The target was the phosphohistidine phosphatase SixA from Nitrospirota.

Target sequence: MNLYLMRHADACNDAGNPLSPQGRQDAEKIGLFFASRKIVLDTICHSTKLRAKETAEIIAPHAGCENAVVETEGIGPLDDAVRWAERLQSIERDMMFVSHMPFLPKLFSALVCGYADENSVQFPTAAVVCIRRLSVGVWVLQWMVTPALLGEKGFDP

Starting binder sequence: SEEYLTYEKTLTAKNKKGKKFKFKLTVSVPKPEEDDKEMIEKNIDYVNKEMIEFIKEAKKEVKEHE

Predicted structure:
């Protein structure tokens, strides 16, 4: 089972904090990376924040997941990562969480290191980390990418 | 180009006795020119190899101090 942890892309200070033009470009580059790797998601869960929703909507068509984008409570910035870490031990679907700091580093360290820590791994906006559950309680880092690593134009469709 | 992309990562961990550990990794890769797919792939591979090894070594050291 692969879990993809993604921080929302860059957002404007406008009302509701929609994605900025750069944020939309960054999310599109990440989506094209998923398409280039032929990564198909069973679902994308995003927090209730507009910036997370818009990021998820940009990723979904590239990952074959347009009909399984789900607004999900419990993955907001200050939510309890340990509860989700426990729930994820029994899930067999390939999933993406589009969320925030400090939630994402707390979840990452709870799964990979056995201890939730908001300082464990920095997530730049639109960064994605892939971790795999090998067995119950055993999660390993598979890869990470950021928009900067993907170059200016990213991957071709 | 001689420009570089630099990634700093901090990993903190806690052993079963509650002792906290902090590890820091810095990885630099050359900034690829526009559309240099081969360099982009090499950079992704290098950053990920370093990150995976960093986490493995950190977890091993935490376990050895229990």
């Amino acid at each position: 089972m692969n879990l993809y942890l993604m921080r929302h892309a860059d957002a404007c200070n406008d009302a509701g904090n929609p994605l900025s033009p750069q944020g939309r470009q960054d999310a599109e580059k990440i989506g094209l990376f998923f398409a280039s790797r032929k990564i198909v998601l069973d679902t994308i869960c995003h927090s209730t924040k507009l910036r997370a929703k818009e990021t998820a909507e940009i990723i979904a068509p590239h990952a074959g997941c347009e009909n399984a984008v789900v607004e999900t409570e419990g993955i907001g910035p200050l939510d309890d990562a340990v509860r989700w870490a426990e729930r994820l031990q029994s899930i067999e679907r390939d999933m993406m969480f589009v969320s925030h700091m400090p939630f994402l580093p707390k979840l990452f360290s709870a799964l990979v290191c056995g201890y939730a820590d908001e300082n464990s791994v920095q997530f730049p906006t639109a960064a994605v980390v892939c971790i795999r559950r090998l067995s119950v309680g055993v999660w390993v880092l598979q890869w990470m990418v950021t928009p900067a690593l993907l170059g200016e134009k990213g991957f071709d469709p | 180009s001689e420009e570089y992309l630099t990634y700093e990562k901090t990993l903190t961990a806690k052993n079963k006795k509650g002792k906290k550990f902090k590890f820091k990794l810095t990885v630099s890769v050359p900034k690829p020119e526009e559309d240099d797919k081969e360099m982009i792939e090499k950079n992704i591979d290098y950053v990920n190899k370093e990150m995976i090894e960093f986490i493995k070594e950190a977890k091993k050291e935490v376990k050895e101090h229990e």

All structures and binding effects here are model predictions, and experiments might show otherwise.

The first design changed the binder by Leu5Met and Lys59Tyr. Leu5, on the first strand, grazed target Ala148, while Lys59, on the helix, hydrogen-bonded to the backbone of target Val112. The pair was predicted to strengthen binding and became the baseline. Met5 remained peripheral, but Tyr59 lay against target Val112 and Cys113. Its ring may have covered this nonpolar patch better than lysine, although binder Leu11 and Met51 lost their packing.

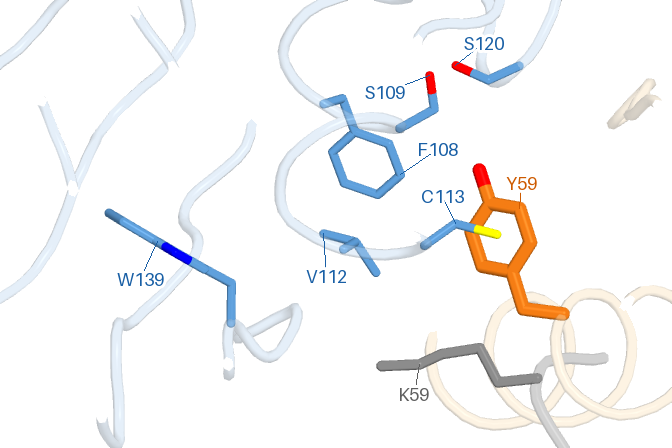
Lys59Tyr near target Val112 and Cys113, with the old side chain in gray, the new one in orange and target residues in blue. Each close-up shows one of several predicted models, with close polar atoms joined by dashes; some don't hold up in repeat predictions, and the text doesn't count them.

Lys9Met and Ala13Lys followed, both on the first strand. Lys9 had only brushed target Gln122, Pro124 and Thr146, and Ala13 had scarcely reached target Asp117. The modelled interface improved greatly, and both changes were kept. The binder shifted, with Met9 settling against target Phe108 and Val121 and Lys13 skimming target Cys113. Binder Thr10 gained a backbone hydrogen bond with target Ser120, and binder Met5 packed against target Ala148 and Leu149. Replacing a charge with a flexible hydrophobic side chain at position 9 plausibly let the strand seat better, though neither change was tried alone.

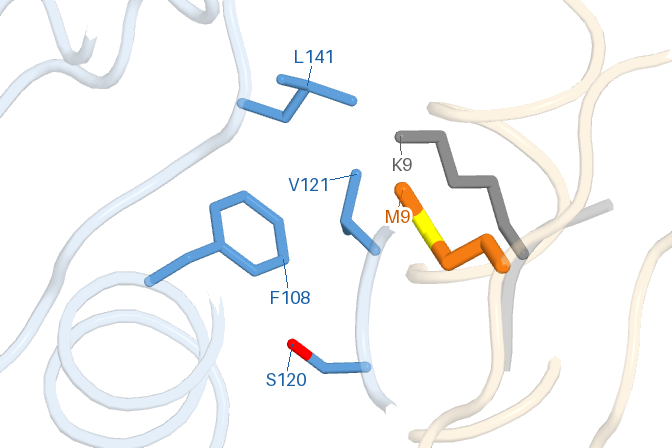
Lys9Met among target Phe108, Val121 and Leu141, with the old binder laid onto the new pose.

The next design carried Glu8Gln and Thr10Ser. Glu8 lay loosely beside target Ser120, Val121 and Gln122, and Thr10 made the backbone bond to Ser120. Predicted binding was essentially unchanged, so the baseline stood. Gln8 was just as marginal and Ser10 kept the bond, as might be anticipated for an interaction that does not use the side chain.

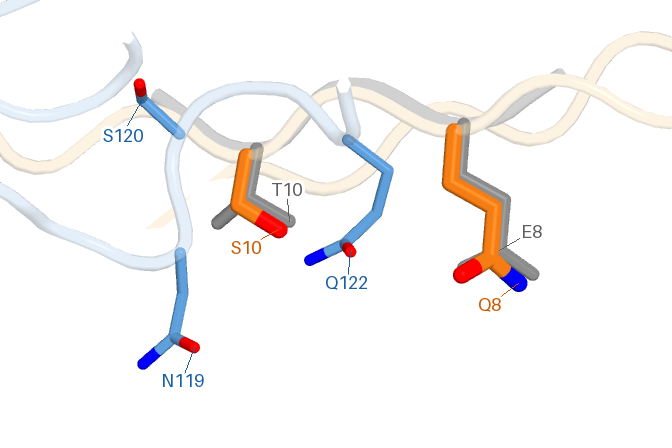
Thr10Ser and Glu8Gln beside target Asn119, Ser120 and Gln122.

Glu8Ala was then combined with Val29Asn and Glu34Lys. Besides the lightly engaged Glu8, these replaced Val29, a second-strand residue that grazed target Leu149, and Glu34, a loop residue that formed a salt bridge with target Lys153 close to target Glu152. The set was computed to be strongly unfavorable and was dropped. Ala8 and Asn29 kept only faint contacts, and Lys34 had no stable partner. The broken salt bridge may have contributed, as may the placement of asparagine, a poor strand former, at position 29.

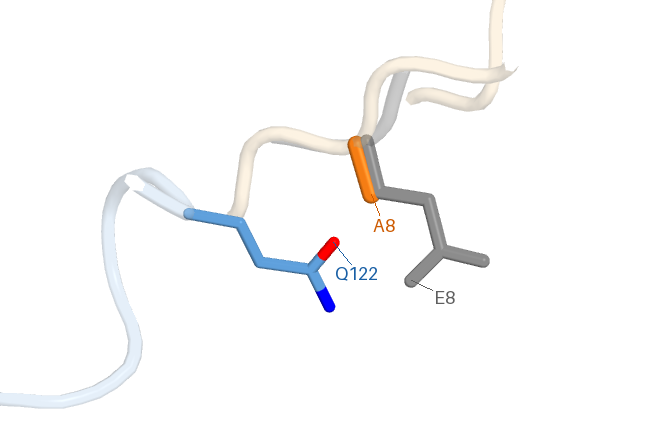
Glu8Ala next to target Gln122.

Another design paired Glu8Lys with Leu11Val. Glu8 still skirted target residues 120 to 122, while Leu11 again rested on target Cys113. These changes were expected to help and entered the baseline. Lys8 and Val11 made the same contacts as their predecessors, which left the gain unexplained, although valine's preference for strands could have played a part.

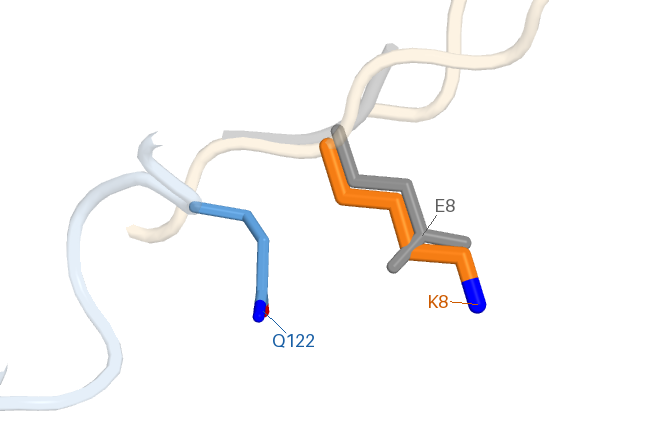
Glu8Lys next to target Gln122.

Tyr7Ile and Asn48Asp altered the strand and helix together. Tyr7 hydrogen-bonded to target Thr146 and packed against it and Leu149, whereas Asn48 lay on target Trp143 and Met144 and bonded to the latter's backbone. The modelled interface deteriorated sharply, and the baseline was retained. Ile7 touched target Met144 and Leu149 but could not replace the hydroxyl's bond. Asp48 kept the backbone bond and the Trp143 contact, but no longer packed on Met144. Losing tyrosine's polar anchor or bringing a charge into a largely nonpolar site could each have been costly.

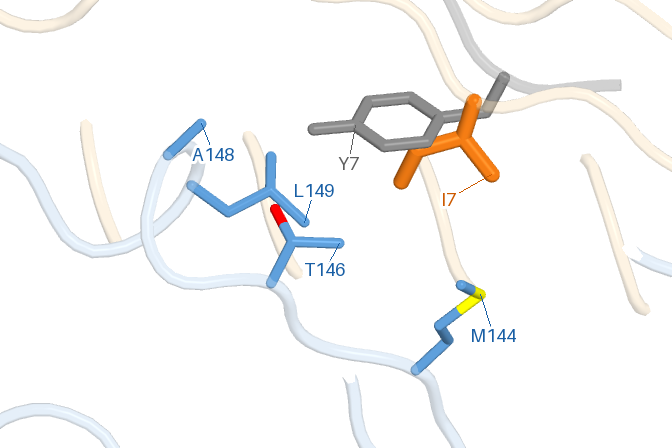
Tyr7Ile among target Met144, Thr146 and Leu149.

Leucine was next introduced through Lys14Leu, Ile40Leu and Val47Leu. On the strand, Lys14 lay against target Tyr115; on the helix, Ile40 contacted target Leu150 and Gly151, and Val47 hardly reached target Leu149. The combination was computed to be favorable and was carried forward. Leu14 stayed on Tyr115, Leu40 additionally reached target Phe155, and the longer Leu47 packed against Leu149. Binder Asp35 also traded a salt bridge with target Lys153 for contacts with target Gly151 and Glu152, including a hydrogen bond to the latter's backbone. Fuller hydrophobic coverage was a likely reason for the shared gain.

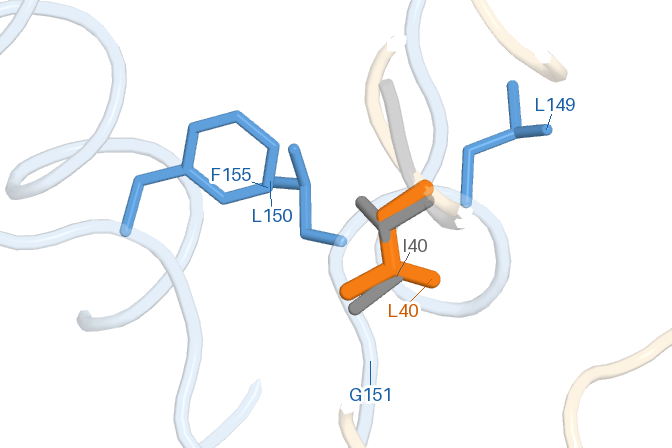
Ile40Leu among target Leu149, Leu150, Gly151 and Phe155.

Met9Tyr and Leu47Met replaced the residues that rested, respectively, on target Phe108 and Val121 and on target Leu149. Binding was predicted to weaken considerably, and neither change was adopted. Tyr9 touched target Val121 and Met144 but missed Phe108, while Met47 kept Leu149 and also reached Met144. The rigid, hydroxyl-bearing ring probably fitted less well than methionine, though a cost from Met47 could not be excluded.

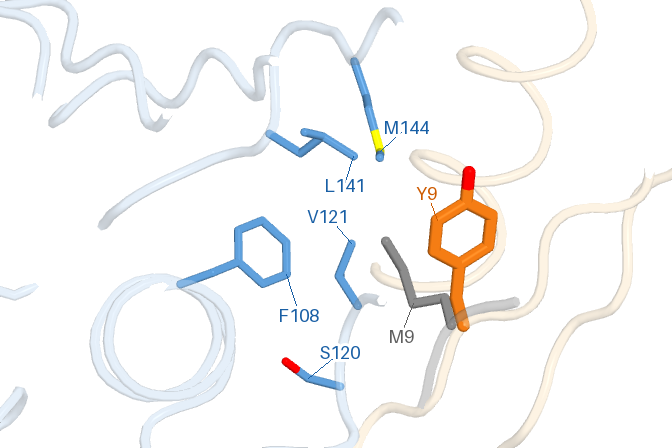
Met9Tyr among target Phe108, Val121, Leu141 and Met144.

Toward the end of the helix, Ile55Ser was tried with Tyr59Phe. Ile55 packed against target Val112 and Leu141, and Tyr59 now bonded to the Val112 backbone while resting on target Cys113. This design was expected to hurt binding badly and was set aside. Ser55 only skimmed Leu141, and Phe59 made no lasting contact. Serine was presumably too small and polar for the patch, and phenylalanine lacked the hydroxyl that may have held the ring in place.

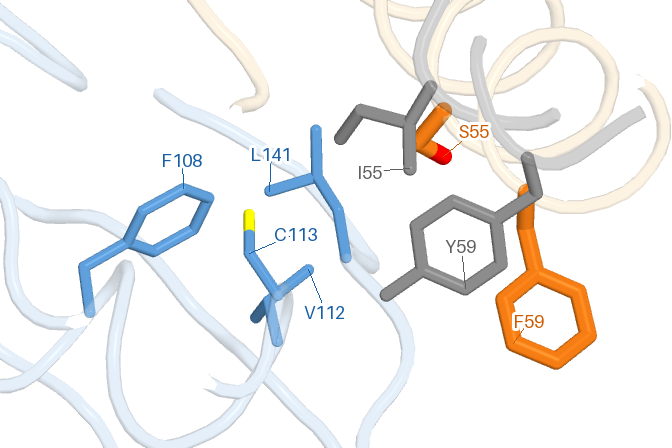
Ile55Ser and Tyr59Phe facing target Val112, Cys113 and Leu141.

Thr10Ile, Val29Thr and Met51Glu came next. Thr10 paired with the backbone of target Ser120, Val29 grazed target Leu149, and the helical Met51 packed against target Leu141 and Met144. The changes were computed to be highly unfavorable and were discarded. No reliable binding arrangement emerged, so new contacts could not be assigned. A charged glutamate facing hydrophobic residues was a plausible cause, but was not isolated.

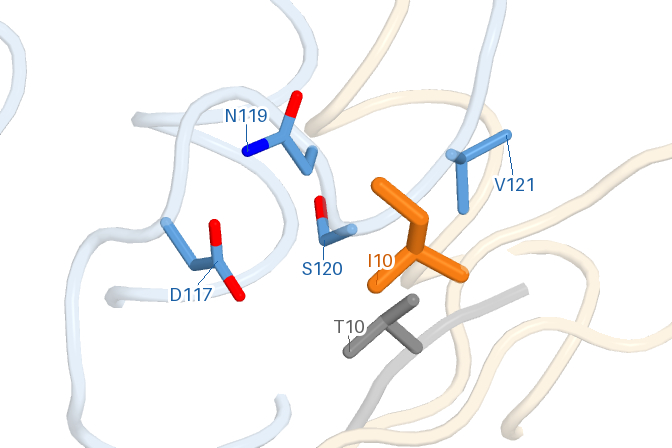
Thr10Ile near target Asp117, Ser120 and Val121, with the variant laid onto the baseline pose.

Val11Ile and Leu47Pro changed the binder's contacts with target Cys113 and Leu149, respectively. The modelled interface deteriorated severely, leaving the baseline in place. Here too the binder could not be positioned with confidence. Proline, which lacks the backbone amide hydrogen needed within a helix, seemed a likelier cause than the modest enlargement at position 11.

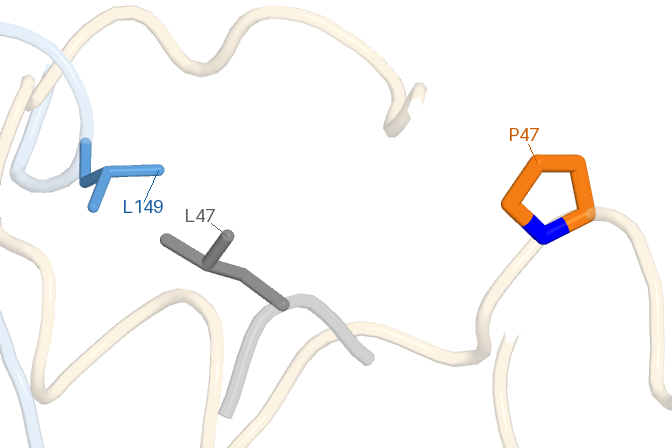
Leu47Pro beside target Leu149, with the variant superimposed on the baseline pose.

In the following design, Leu40Val accompanied Asn48Tyr. Leu40 spanned target Leu150, Gly151 and Phe155, and Asn48 touched target Trp143 and bonded to the backbone of target Met144. Much weaker binding was predicted, and the pair was rejected. The binder's placement was uncertain, so any explanation was tentative: valine may have been too short, or tyrosine too bulky for a close approach to the target backbone.

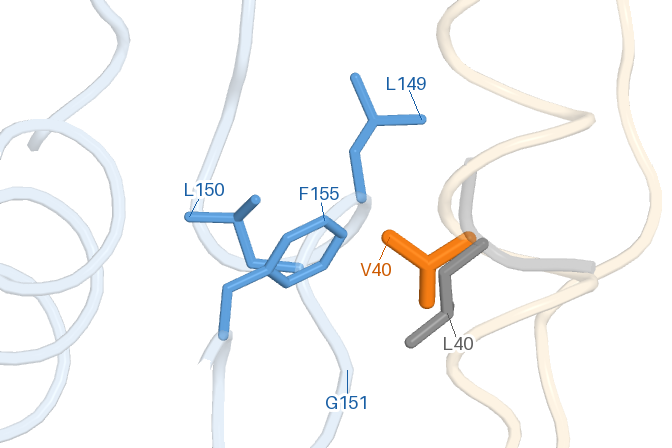
Leu40Val near target Leu150, Gly151 and Phe155, with the variant overlaid on the baseline pose.

Glu41Leu and Ile52Leu both lay on the helix. Glu41 formed a salt bridge with target Arg37 and leaned on target Phe155, while Ile52 contacted target Leu141. The changes were expected to hurt and were not kept. Both leucines preserved the local packing, but the salt bridge disappeared, as did the packing of binder Leu47 on target Leu149 and binder Ile55 on target Val112. The missing charge pair or a subtly reseated helix could have accounted for the decline.

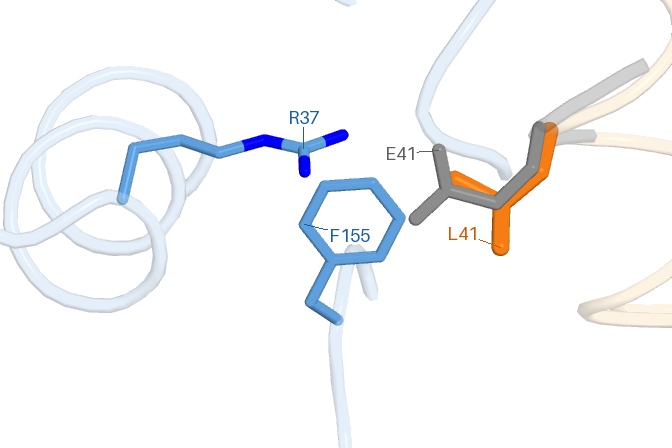
Glu41Leu beside target Arg37 and Phe155.

Met5Phe and Ile52Phe placed aromatic rings where Met5 had covered target Ala148 and Leu149 and Ile52 had met target Leu141. This was computed to be unfavorable, so the baseline remained. Phe5 retained only Ala148, Phe52 moved to target Val140, and binder Leu47 lost its packing on Leu149. The rings apparently suited these surfaces less well than the aliphatic side chains.

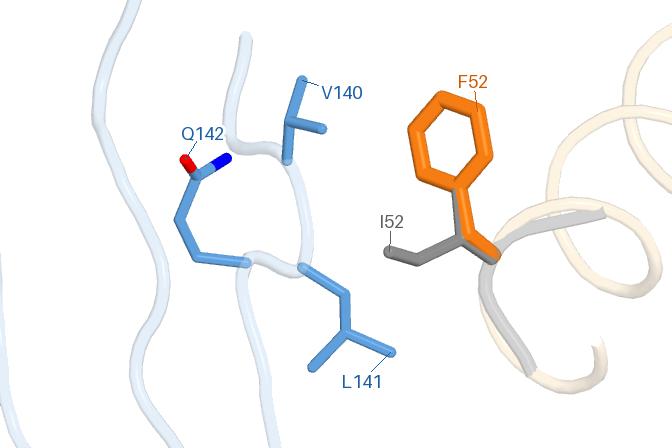
Ile52Phe near target Val140, Leu141 and Gln142.

Asn48Val and Tyr59Ser replaced the helix residues that hydrogen-bonded to the backbones of target Met144 and Val112 and packed on target Trp143 and Cys113. The pair was predicted to weaken binding greatly and was abandoned. The model gave no dependable pose. Valine has no polar side-chain group and serine has little of tyrosine's reach, so both anchors may have been lost.

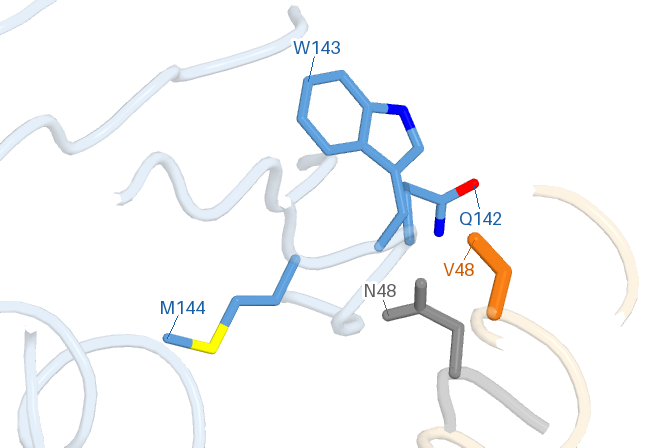
Asn48Val beside target Trp143 and Met144.

Lys13Leu was combined with Leu40Gln and Ile55Gln. Lys13 brushed target Cys113, Leu40 covered target Leu150, Gly151 and Phe155, and Ile55 lay on target Val112 and Leu141. The modelled interface deteriorated markedly, and the changes were not retained. Leu13 did pack against Cys113, but Gln40 kept only Leu150 and Gln55 only Leu141. Binder Ile44, Leu47 and Tyr59 also lost packing. Polar amides at these hydrophobic helix positions probably outweighed any benefit on the strand.

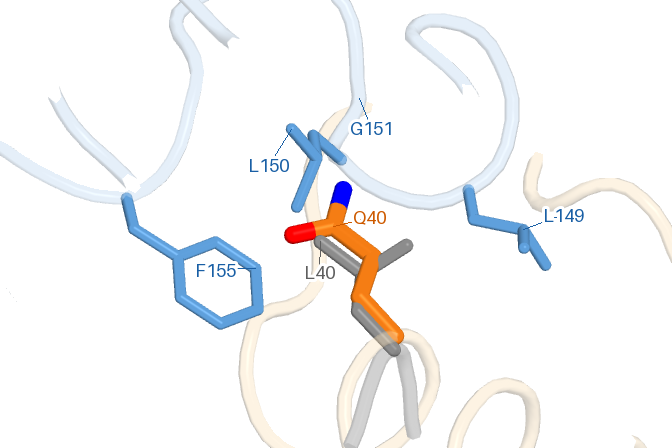
Leu40Gln among target Leu150, Gly151 and Phe155.

The best design overall was therefore the baseline carrying Leu5Met, Glu8Lys, Lys9Met, Leu11Val, Ala13Lys, Lys14Leu, Ile40Leu, Val47Leu and Lys59Tyr. It had a confidently modelled interface and was predicted to bind far more strongly than the starting binder.

Final binder sequence: SEEYMTYKMTVTKLNKKGKKFKFKLTVSVPKPEEDDKEMLEKNIDYLNKEMIEFIKEAYKEVKEHE

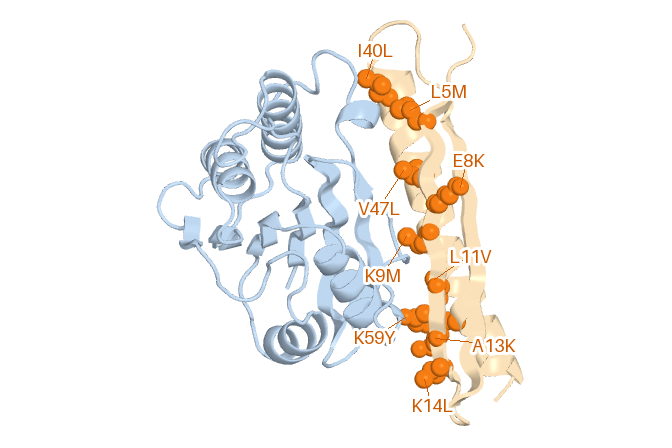
The whole final complex, with the target in pale blue, the binder in pale orange and side chains that differ from the start as orange spheres.

Taken together, the predictions favored a strand and helix that covered the target's hydrophobic surface with mostly aliphatic side chains, although the changes were always made in groups and individual preferences remained inferences. On the binder's strand, these were methionine at 9 for target Phe108 and Val121, methionine at 5 for Ala148 and Leu149, valine at 11 for Cys113 and leucine at 14 for Tyr115. On its helix, they were leucine at 40 for target Leu150 and Phe155, isoleucine at 44 for Val145, leucine at 47 for Leu149, and Met51, Ile52 and Ile55 around target Leu141.

The favored polar anchors were binder Tyr7 to target Thr146, the backbone at binder position 10 to target Ser120, binder Glu41 to target Arg37, and binder Asn48 and Tyr59 to the backbones of target Met144 and Val112. The predictions argued against removing these anchors, reversing the charge at binder position 34, putting polar or charged residues at 40, 51 or 55, adding aromatic rings at 5, 9 or 52, and placing proline within the helix.